Shaping a minibinder for a Tol biopolymer transporter

Our target is the biopolymer transporter Tol from a Planctomycetaceae bacterium, possibly just one domain of it: MASSQRQRQFSWVISLGLLAVTCQPASTAEPQQLTRDGQLKFSPTFINGGRKLVFSAHNQPKRVSIIELDLATGKQSLHYPVGSDSQFDIAVSRDGTFECFARSGGIRQLSLVIRNLVTKKETLFHPPGALRSTIRTPRFTPDNKRIVMTINAPGGQQIISMNLQGKDVRKLTASNGINGWADISPDGRTIVFSSSRNGALDLWLMDANGENQRQLIHSARRDIYPTWSPDGQRIAFTSARDGNQEIYIVDRDGNNLRRLTRHPERDSFPVWHPDGQRLLTISERRGRFDFYLWDVSTTAALDTP

We start from this 65-residue minibinder: MEVFKGLTQKEVLAAEPPWDVAQVVKEKTGVKDLTDEEYKATLKVYKAIDSDPEDFNALIEELAK

Predicted complex (target, then binder):
């Protein structure tokens, strides 16, 4: 409600205007809605300095495609040509010279495609294992030398690292259960990820080589999709700790946990804009999933009581 | 819907986004594609992933009718 109106508002009154100048407290800032198609979509990332988004979307006949949205015009187009395979979970290297994405052609046809955009060379990585293999949430290291991703492995899902040739594969996690949704800090030294090793899916940190794994935060429900701010000082993530999926932000040391979004319906999939001042979400409103862009540039917007 | 029979919360716990629930179901049952009704039901399952186990299981039993 209110916050506003009158709140005191107002009020009234004159000389008390000295404090009222701070005034327009109250309401959560309105996000900018970026799409209105309501299409089920996931795994967005910014490209071209934040002028475009690329993301995965469900298409007919129930295949997933990678779509590009131009933020200046609102136009959507295919990022890659549509074929019989699903293509999803695109990642782009910091310098924009590499892309990778998962491609699924059905049973036993899963690969990660790594594209050098300068040479046009493609490299394929095929995860080991059975028919139920997965590749999710690949991320390039900031030095553009490795890719970190989630795969199925005995005992559950594990995070691995490999070079851009699909070689020198290193397993970064070993605990049974789910280990996934890794993101690498901008300085390349720390990985934040979700792990079920203590029961609930909580956020954990580790060194980029997998050592020194430690819990960052805990809740009784899933904490997923952690992502570093561009300056490496904060982590945004999705949590169901208060009933439905909403977005939270925490300092890298686990302190100052704050809830960004407050809506009866889901807000998920946070992605920092390159400016470090805005956060993209995928938000469900009346069964429709669309992108929203939230201003998180001031501590006051997050801390205002 | 038979494709949901026996689906457990543990099997879908890592499913993000809703499309992953559909993939878990296809892999478990061997069906190539889900019907539109079955796809809509995967969204209900996805929304219930964070529910208490009893509520999740009740949803699955209802869907499997």
């Amino acid at each position: 409600m209110a916050s506003s109106q009158r709140q005191r508002q107002f009020s009234w009154v004159i000389s008390l205007g000295l404090l009222a100048v701070t005034c327009q407290p109250a309401s959560t800032a309105e996000p900018q809605q970026l799409t209105r198609d309501g299409q089920l979509k996931f795994s967005p990332t910014f490209i071209n300095g934040g002028r475009k988004l690329v993301f995965s979307a469900h298409n007919q006949p129930k295949r997933v495609s990678i779509i590009e949205l131009d933020l200046a015009t609102g136009k959507q187009s295919l990022h890659y040509p549509v074929g019989s395979d699903s293509q999803f979970d695109i990642a782009v290297s910091r310098d924009g010279t590499f892309e990778c994405f998962a491609r699924s052609g059905g049973i036993r046809q899963l690969s990660l495609v790594i594209r050098n955009l300068v040479t046009k060379k493609e490299t394929l990585f095929h995860p080991p294992g059975a028919l139920r293999s997965t590749i999710r949430t690949p991320r390039f290291t900031p030095d553009n030398k490795r890719i970190v991703m989630t795969i199925n492995a005995p005992g559950g899902q594990q995070i691995i690292s490999m070079n851009l040739q699909g070689k020198d594969v290193r397993k970064l996690t070993a605990s049974n259960g789910i280990n996934g949704w890794a993101d690498i800090s901008p300085d390349g030294r720390t990985i934040v990820f979700s792990s079920s090793r203590n029961g609930a899916l909580d956020l954990w940190l580790m060194d980029a080589n997998g050592e020194n794994q430690r819990q960052l935060i805990h809740s009784a429900r899933r904490d997923i999709y952690p992502t570093w701010s561009p300056d490496g000082q904060r982590i945004a993530f999705t949590s169901a700790r208060d009933g439905n999926q909403e977005i939270y932000i925490v300092d890298r040391d686990g302190n100052n946990l704050r809830r960004l979004t407050r809506h009866p319906e889901r807000d998920s999939f946070p992605v920092w804009h390159p400016d470090g001042q805005r956060l993209l979400t995928i938000s469900e409103r009346r069964g429709r999933f669309d992108f929203y862009l939230w201003d998180v540039s001031t501590t006051a917007a997050l801390d205002t009581p | 819907m038979e494709v949901f029979k026996g689906l457990t919360q543990k099997e879908v716990l890592a499913a993000e986004p809703p499309w992953d629930v559909a993939q878990v179901v296809k892999e478990k049952t061997g069906v190539k594609d889900l019907t539109d009704e079955e796809y809509k039901a995967t969204l209900k399952v996805y929304k219930a992933i964070d529910s208490d186990p009893e509520d999740f299981n009740a949803l699955i039993e209802e869907l499997a009718k």

The site is built mostly from loops. On the target, it mixes aromatic and greasy residues, such as Phe42, Phe88, Ile178 and Trp181, with arginines, including Arg136, Arg221 and Arg222. Every structure and outcome here is computed, and none has been checked by experiment. Each trial makes one or two swaps in the binder and is compared with the running best.

We begin with Leu13 to Glu and Ala14 to Tyr, which together are expected to help. At the end of the binder's first helix, Glu13 keeps leucine's contact with the target's Ile178 and its backbone hydrogen bond to Arg222, and adds Leu201. In the adjoining loop, alanine touches only Ile178, whereas tyrosine also reaches the target's Arg136, Gln157 and Trp181 and hydrogen bonds to Thr150. The ring plausibly fills empty space, but the pose shifts too, and neither swap can take sole credit. Both enter the running best.

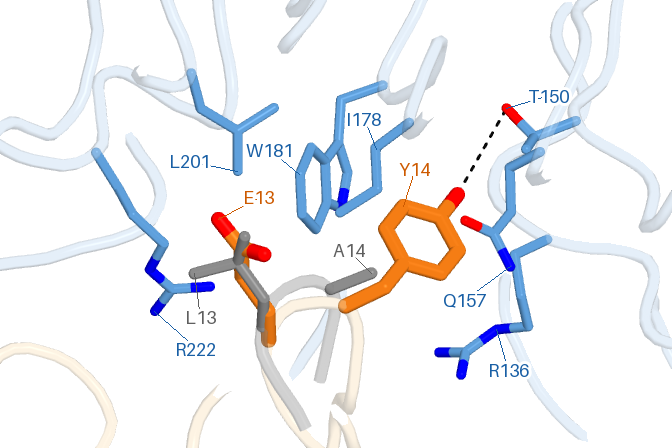
Ala14 to Tyr and Leu13 to Glu near the target's Ile178, Trp181 and Arg222, with old side chains gray, new ones orange and target residues blue. In every panel, a dashed line is a polar contact in that particular model; the description keeps to bonds found in a majority of the models.

Next come Glu13 to Asp and, in a loop after the third helix, Ser51 to Leu. The pair is expected to hurt. Aspartate, a carbon shorter, no longer reaches the target's Leu201, and Leu51 finds no lasting partner where serine grazes Arg221. Lost reach may matter, though the effects cannot be separated.

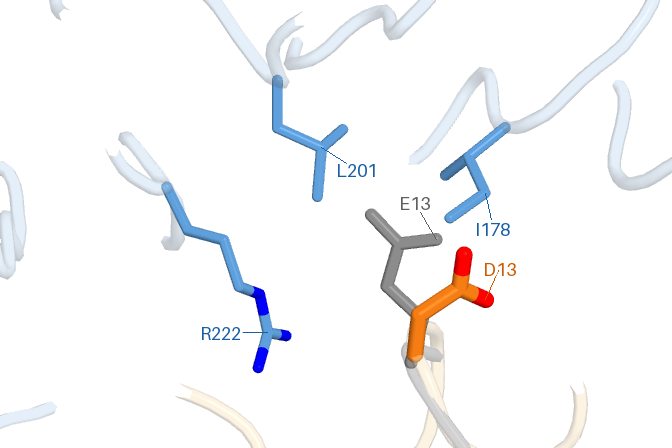
Glu13 to Asp, with the target's Ile178, Leu201 and Arg222.

Leu43 to Ile, in the third helix, is expected to hurt badly. Leucine rests against the target's Leu40 and Phe289; isoleucine keeps only Leu40, and the binder's Glu13 loses its packing as well. Branching nearer the backbone apparently spoils the fit.

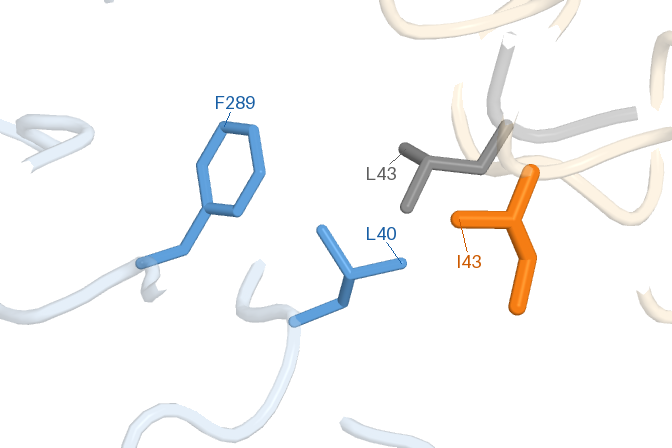
Leu43 to Ile, beside the target's Leu40 and Phe289.

With Asp33 to Trp and Tyr46 to Gln, we expect serious harm. The loop aspartate forms a salt bridge with the target's Lys62, and the third-helix tyrosine leans on Phe42. The swaps remove both the charge and that ring, and the variant cannot be placed reliably on the target. We keep neither.

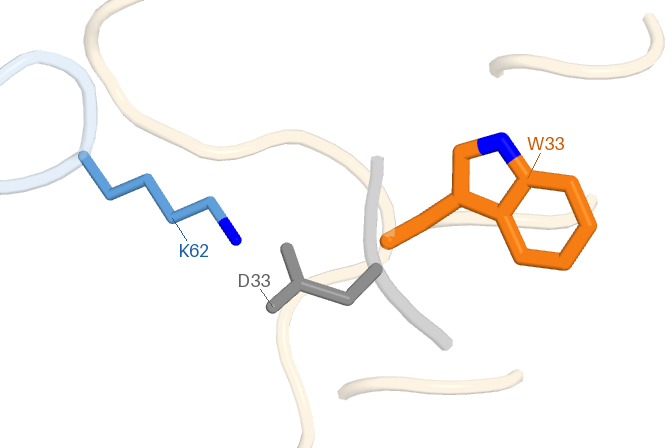
Asp33 to Trp near the target's Lys62, with the variant laid onto the earlier pose.

Tyr14 to Met, on its own, is expected to hurt. Methionine still touches the target's Gln157, Ile178 and Trp181, but loses Arg136 and the hydrogen bond to Thr150. This suggests that a broad ring with a polar tip suits the spot better than a flexible, greasy chain.

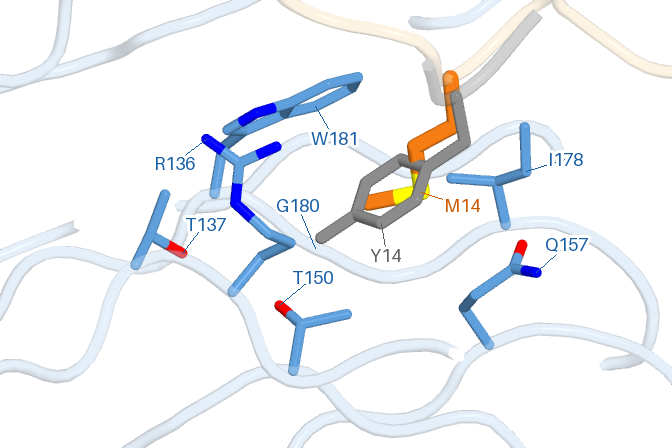
Tyr14 to Met, among the target's Arg136, Thr150, Ile178 and Trp181.

Now Asp52 to Lys, in the loop after the third helix, which is expected to help. Aspartate makes a salt bridge with the target's Arg221, while lysine merely brushes it. Giving up an attractive charge pair would normally cost something, so the contacts do not explain this result. Lys52 joins the running best.

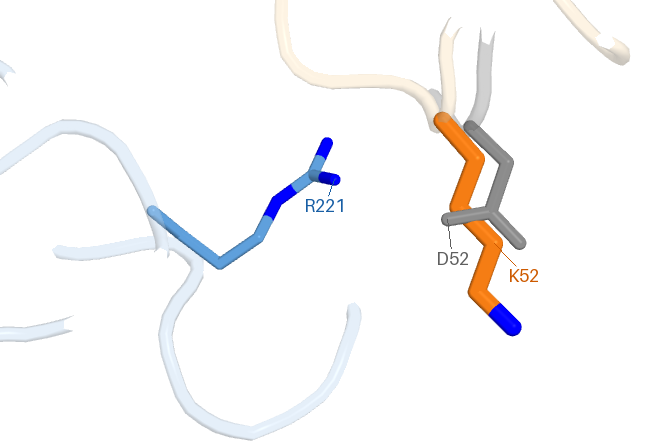
Asp52 to Lys, next to the target's Arg221.

Combining Glu16 to Ile with Glu27 to Asp is expected to hurt considerably. From its loop, Glu16 hydrogen bonds to the target's Trp181 and Tyr225. Isoleucine's side chain cannot do that, and it settles against Ile224, Tyr225 and Phe269 as the pose shifts. In the second helix, Asp27 stays on the target's Arg132. The lost polar bonds are a likely, though unproven, cause.

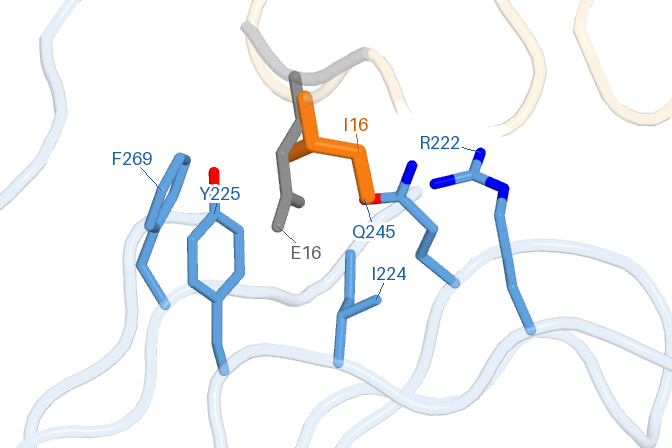
Glu16 to Ile near the target's Ile224, Tyr225 and Phe269, with the old binder laid onto the new pose.

For Tyr14 to Ala with Tyr46 to Leu, the expected harm is large. Ala14 retains only the target's Ile178, and Leu46 loses Phe42 without finding a steady replacement. Both stretches of aromatic packing vanish together, so either could be responsible.

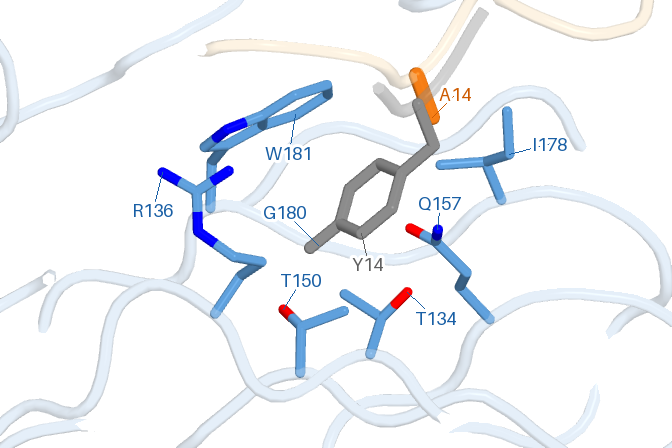
Tyr14 to Ala, with the target's Gln157, Ile178 and Trp181.

Asp36 to Leu and Tyr46 to His, both in the third helix, are expected to hurt a great deal. Position 36 loses its faint contact with the target's Lys62. Histidine lies against Leu40 and Phe289 instead of Phe42, and the binder adopts a different pose. Just having a ring at 46 does not preserve the arrangement here.

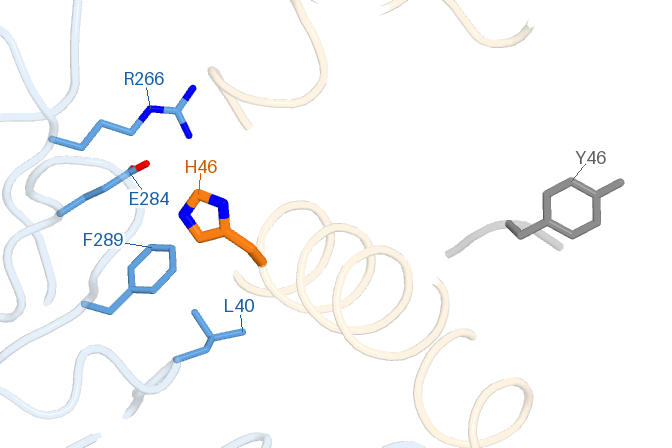
Tyr46 to His near the target's Leu40 and Phe289, with the old binder laid onto the new pose.

We then try Glu16 to Arg alone, and expect it to hurt severely. Arginine packs against the target's Trp181, Ile224 and Tyr225, but loses glutamate's hydrogen bonds and brings a positive charge close to Arg222. Repulsion probably compounds the missing bonds.

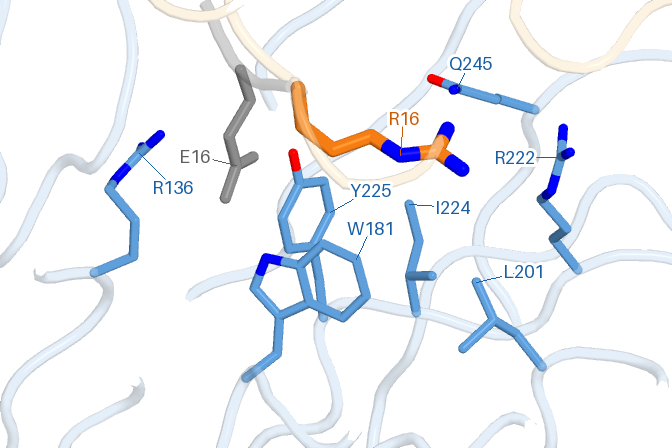
Glu16 to Arg, among the target's Trp181, Arg222 and Tyr225.

Pairing Tyr14 to Ala with Glu16 to Gln is expected to hurt. Alanine again touches only the target's Ile178. Glutamine, despite its similar shape, loses glutamate's hydrogen bonds and rests on Phe269. Even with two swaps, the setback is smaller than with Arg16, perhaps because a neutral residue avoids repulsion.

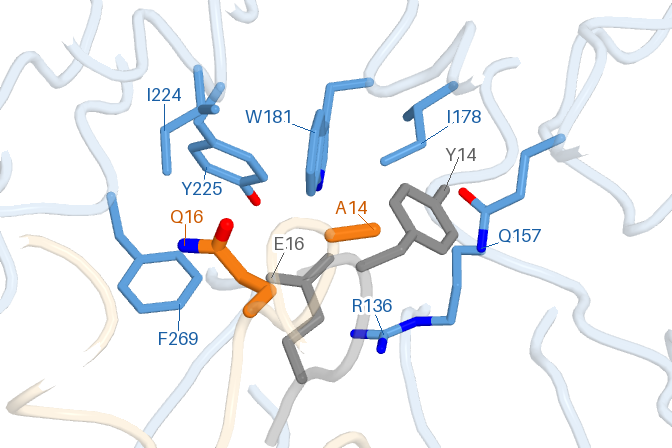
Glu16 to Gln and Tyr14 to Ala, with the target's Ile178, Trp181 and Phe269.

Asp20 to Glu, in the second helix, is expected to do major harm. The salt bridge to the target's Arg136 survives, but the binder's Tyr14 loses Thr150 and Trp181, and its Pro17 loses His58. Perhaps accommodating the extra carbon nudges the nearby loop out of place.

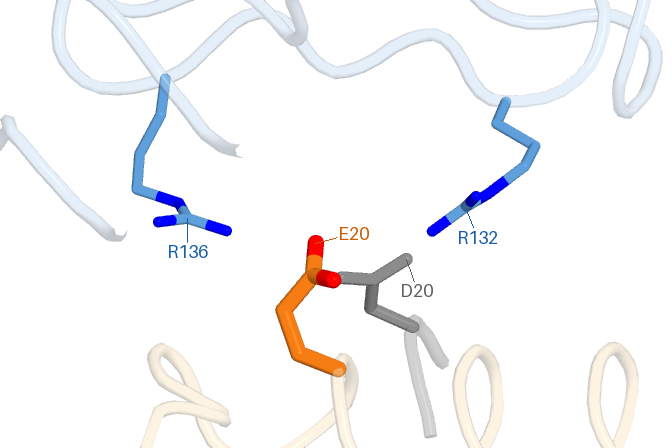
Asp20 to Glu, near the target's Arg132 and Arg136.

Take Pro18 to Arg with Tyr46 to Glu: the pair is expected to hurt heavily. Pro18 opens the second helix and nestles against the target's Leu40, Phe42 and His58, with the binder's Tyr46 also on Phe42. The variant has no dependable pose, possibly because charged chains suit this largely nonpolar patch poorly.

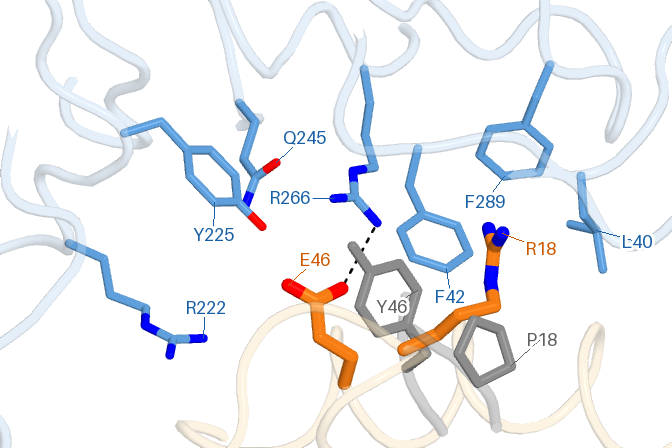
Pro18 to Arg and Tyr46 to Glu, around the target's Leu40 and Phe42.

A single swap, Lys47 to Tyr, is expected to hurt sharply. From the third helix, lysine lies along the target's Arg266 and forms a salt bridge with Glu284. Tyrosine is bulkier and uncharged, and either property could explain why no convincing pose emerges.

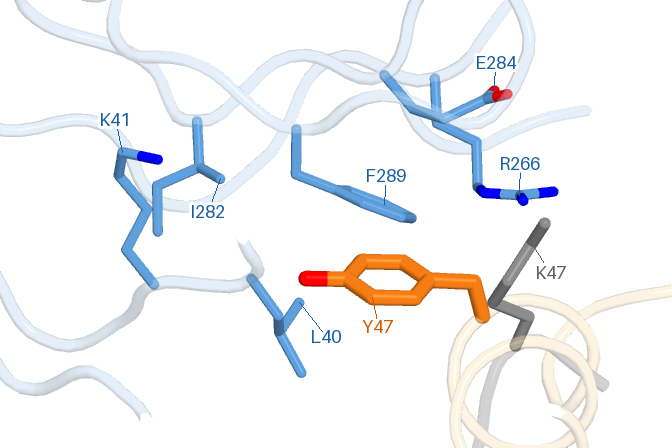
Lys47 to Tyr, near the target's Arg266 and Glu284.

From Pro18 to Tyr with Asp33 to Glu, we expect substantial harm. The pose is too uncertain to read new contacts. Tyrosine may crowd proline's place against the target's Phe42 and His58, or the longer acid may disturb the Lys62 salt bridge.

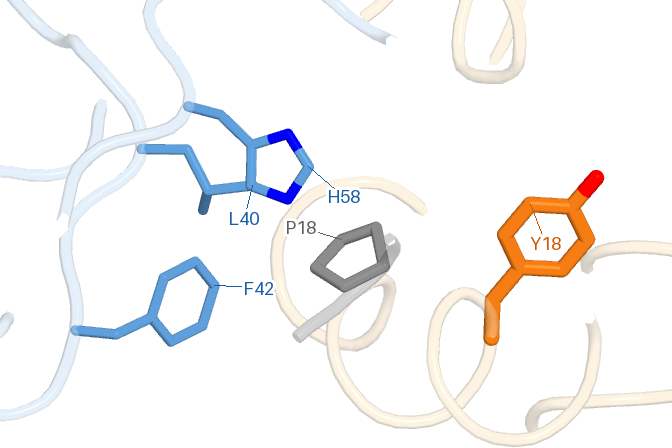
Pro18 to Tyr by the target's Leu40, Phe42 and His58, with the variant laid onto the earlier pose.

Pro17 to Ser and Val24 to Ile are together expected to help. Just before the second helix, serine keeps the target's Phe42 but gives up His58 and Phe88. Within that helix, Ile24 grazes the target's Arg108, where valine has no steady partner. Meanwhile the binder's Glu16 trades its hydrogen bond with Tyr225 for one with Ser43. A more flexible loop might allow that, but neither swap is tested alone. Both enter the running best.

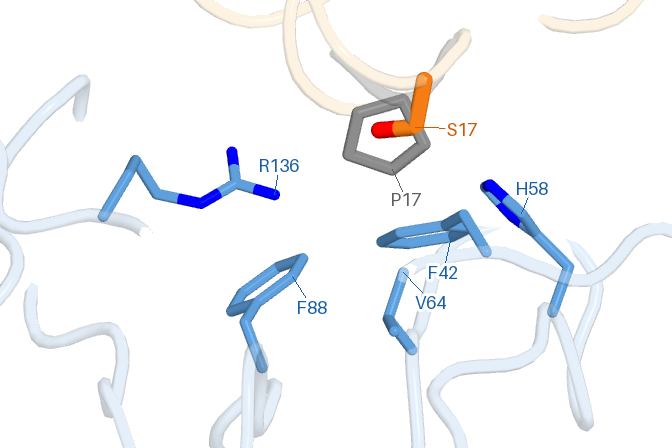
Pro17 to Ser, with the target's Phe42, His58 and Phe88.

Lys47 to Val is expected to hurt. Valine still touches the target's Arg266, but the salt bridge to Glu284 is gone. Since both replacements at 47 remove the charge, that pairing probably matters, and tyrosine's bulk may account for its larger penalty.

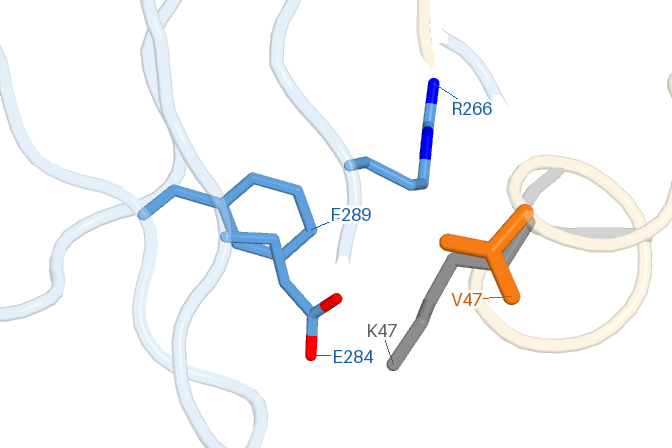
Lys47 to Val, beside the target's Arg266, Glu284 and Phe289.

The best design overall carries Glu13, Tyr14, Ser17, Ile24 and Lys52. Its interface is confidently modelled and predicted to be far better than the starting one: MEVFKGLTQKEVEYAESPWDVAQIVKEKTGVKDLTDEEYKATLKVYKAIDSKPEDFNALIEELAK

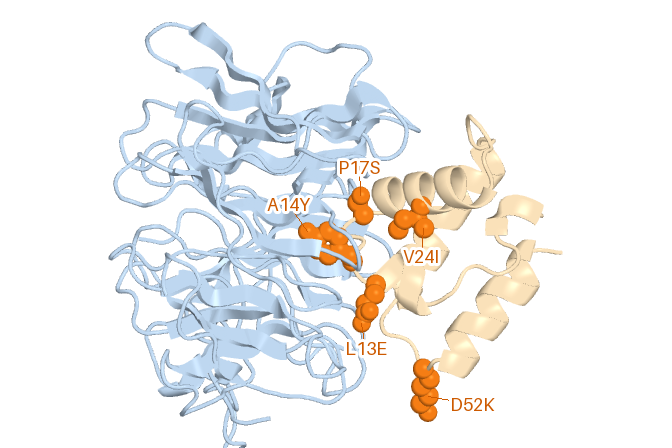
The final complex, with the target pale blue, the binder pale orange and side chains that differ from the start as orange spheres.

So what does this target want? The predictions favor tyrosine at binder position 14, against the target's Ile178 and Trp181, and a hydrogen-bonding glutamate at 16. They favor the short aspartate at 20 for Arg136, leucine at 43 near Leu40 and Phe289, and lysine at 47 for Glu284. Lysine also beats aspartate at 52, for unclear reasons.

Glu13, Ser17 and Ile24 arrive only in paired swaps, and Pro18, Asp33 and Tyr46 are only replaced in pairs, so the case for keeping each is weaker. The binder's Trp19, packed among the target's Val64, Phe88 and Leu110, and its Asp50, bridging to Arg222, also carry the modelled interface but are never varied.

The predictions argue against a positive charge at 16, shrinking Tyr14 or removing the charge at 47. They also warn against trusting a swap because it looks conservative: at 20 and 43, a small change in length or branching is expected to hurt greatly.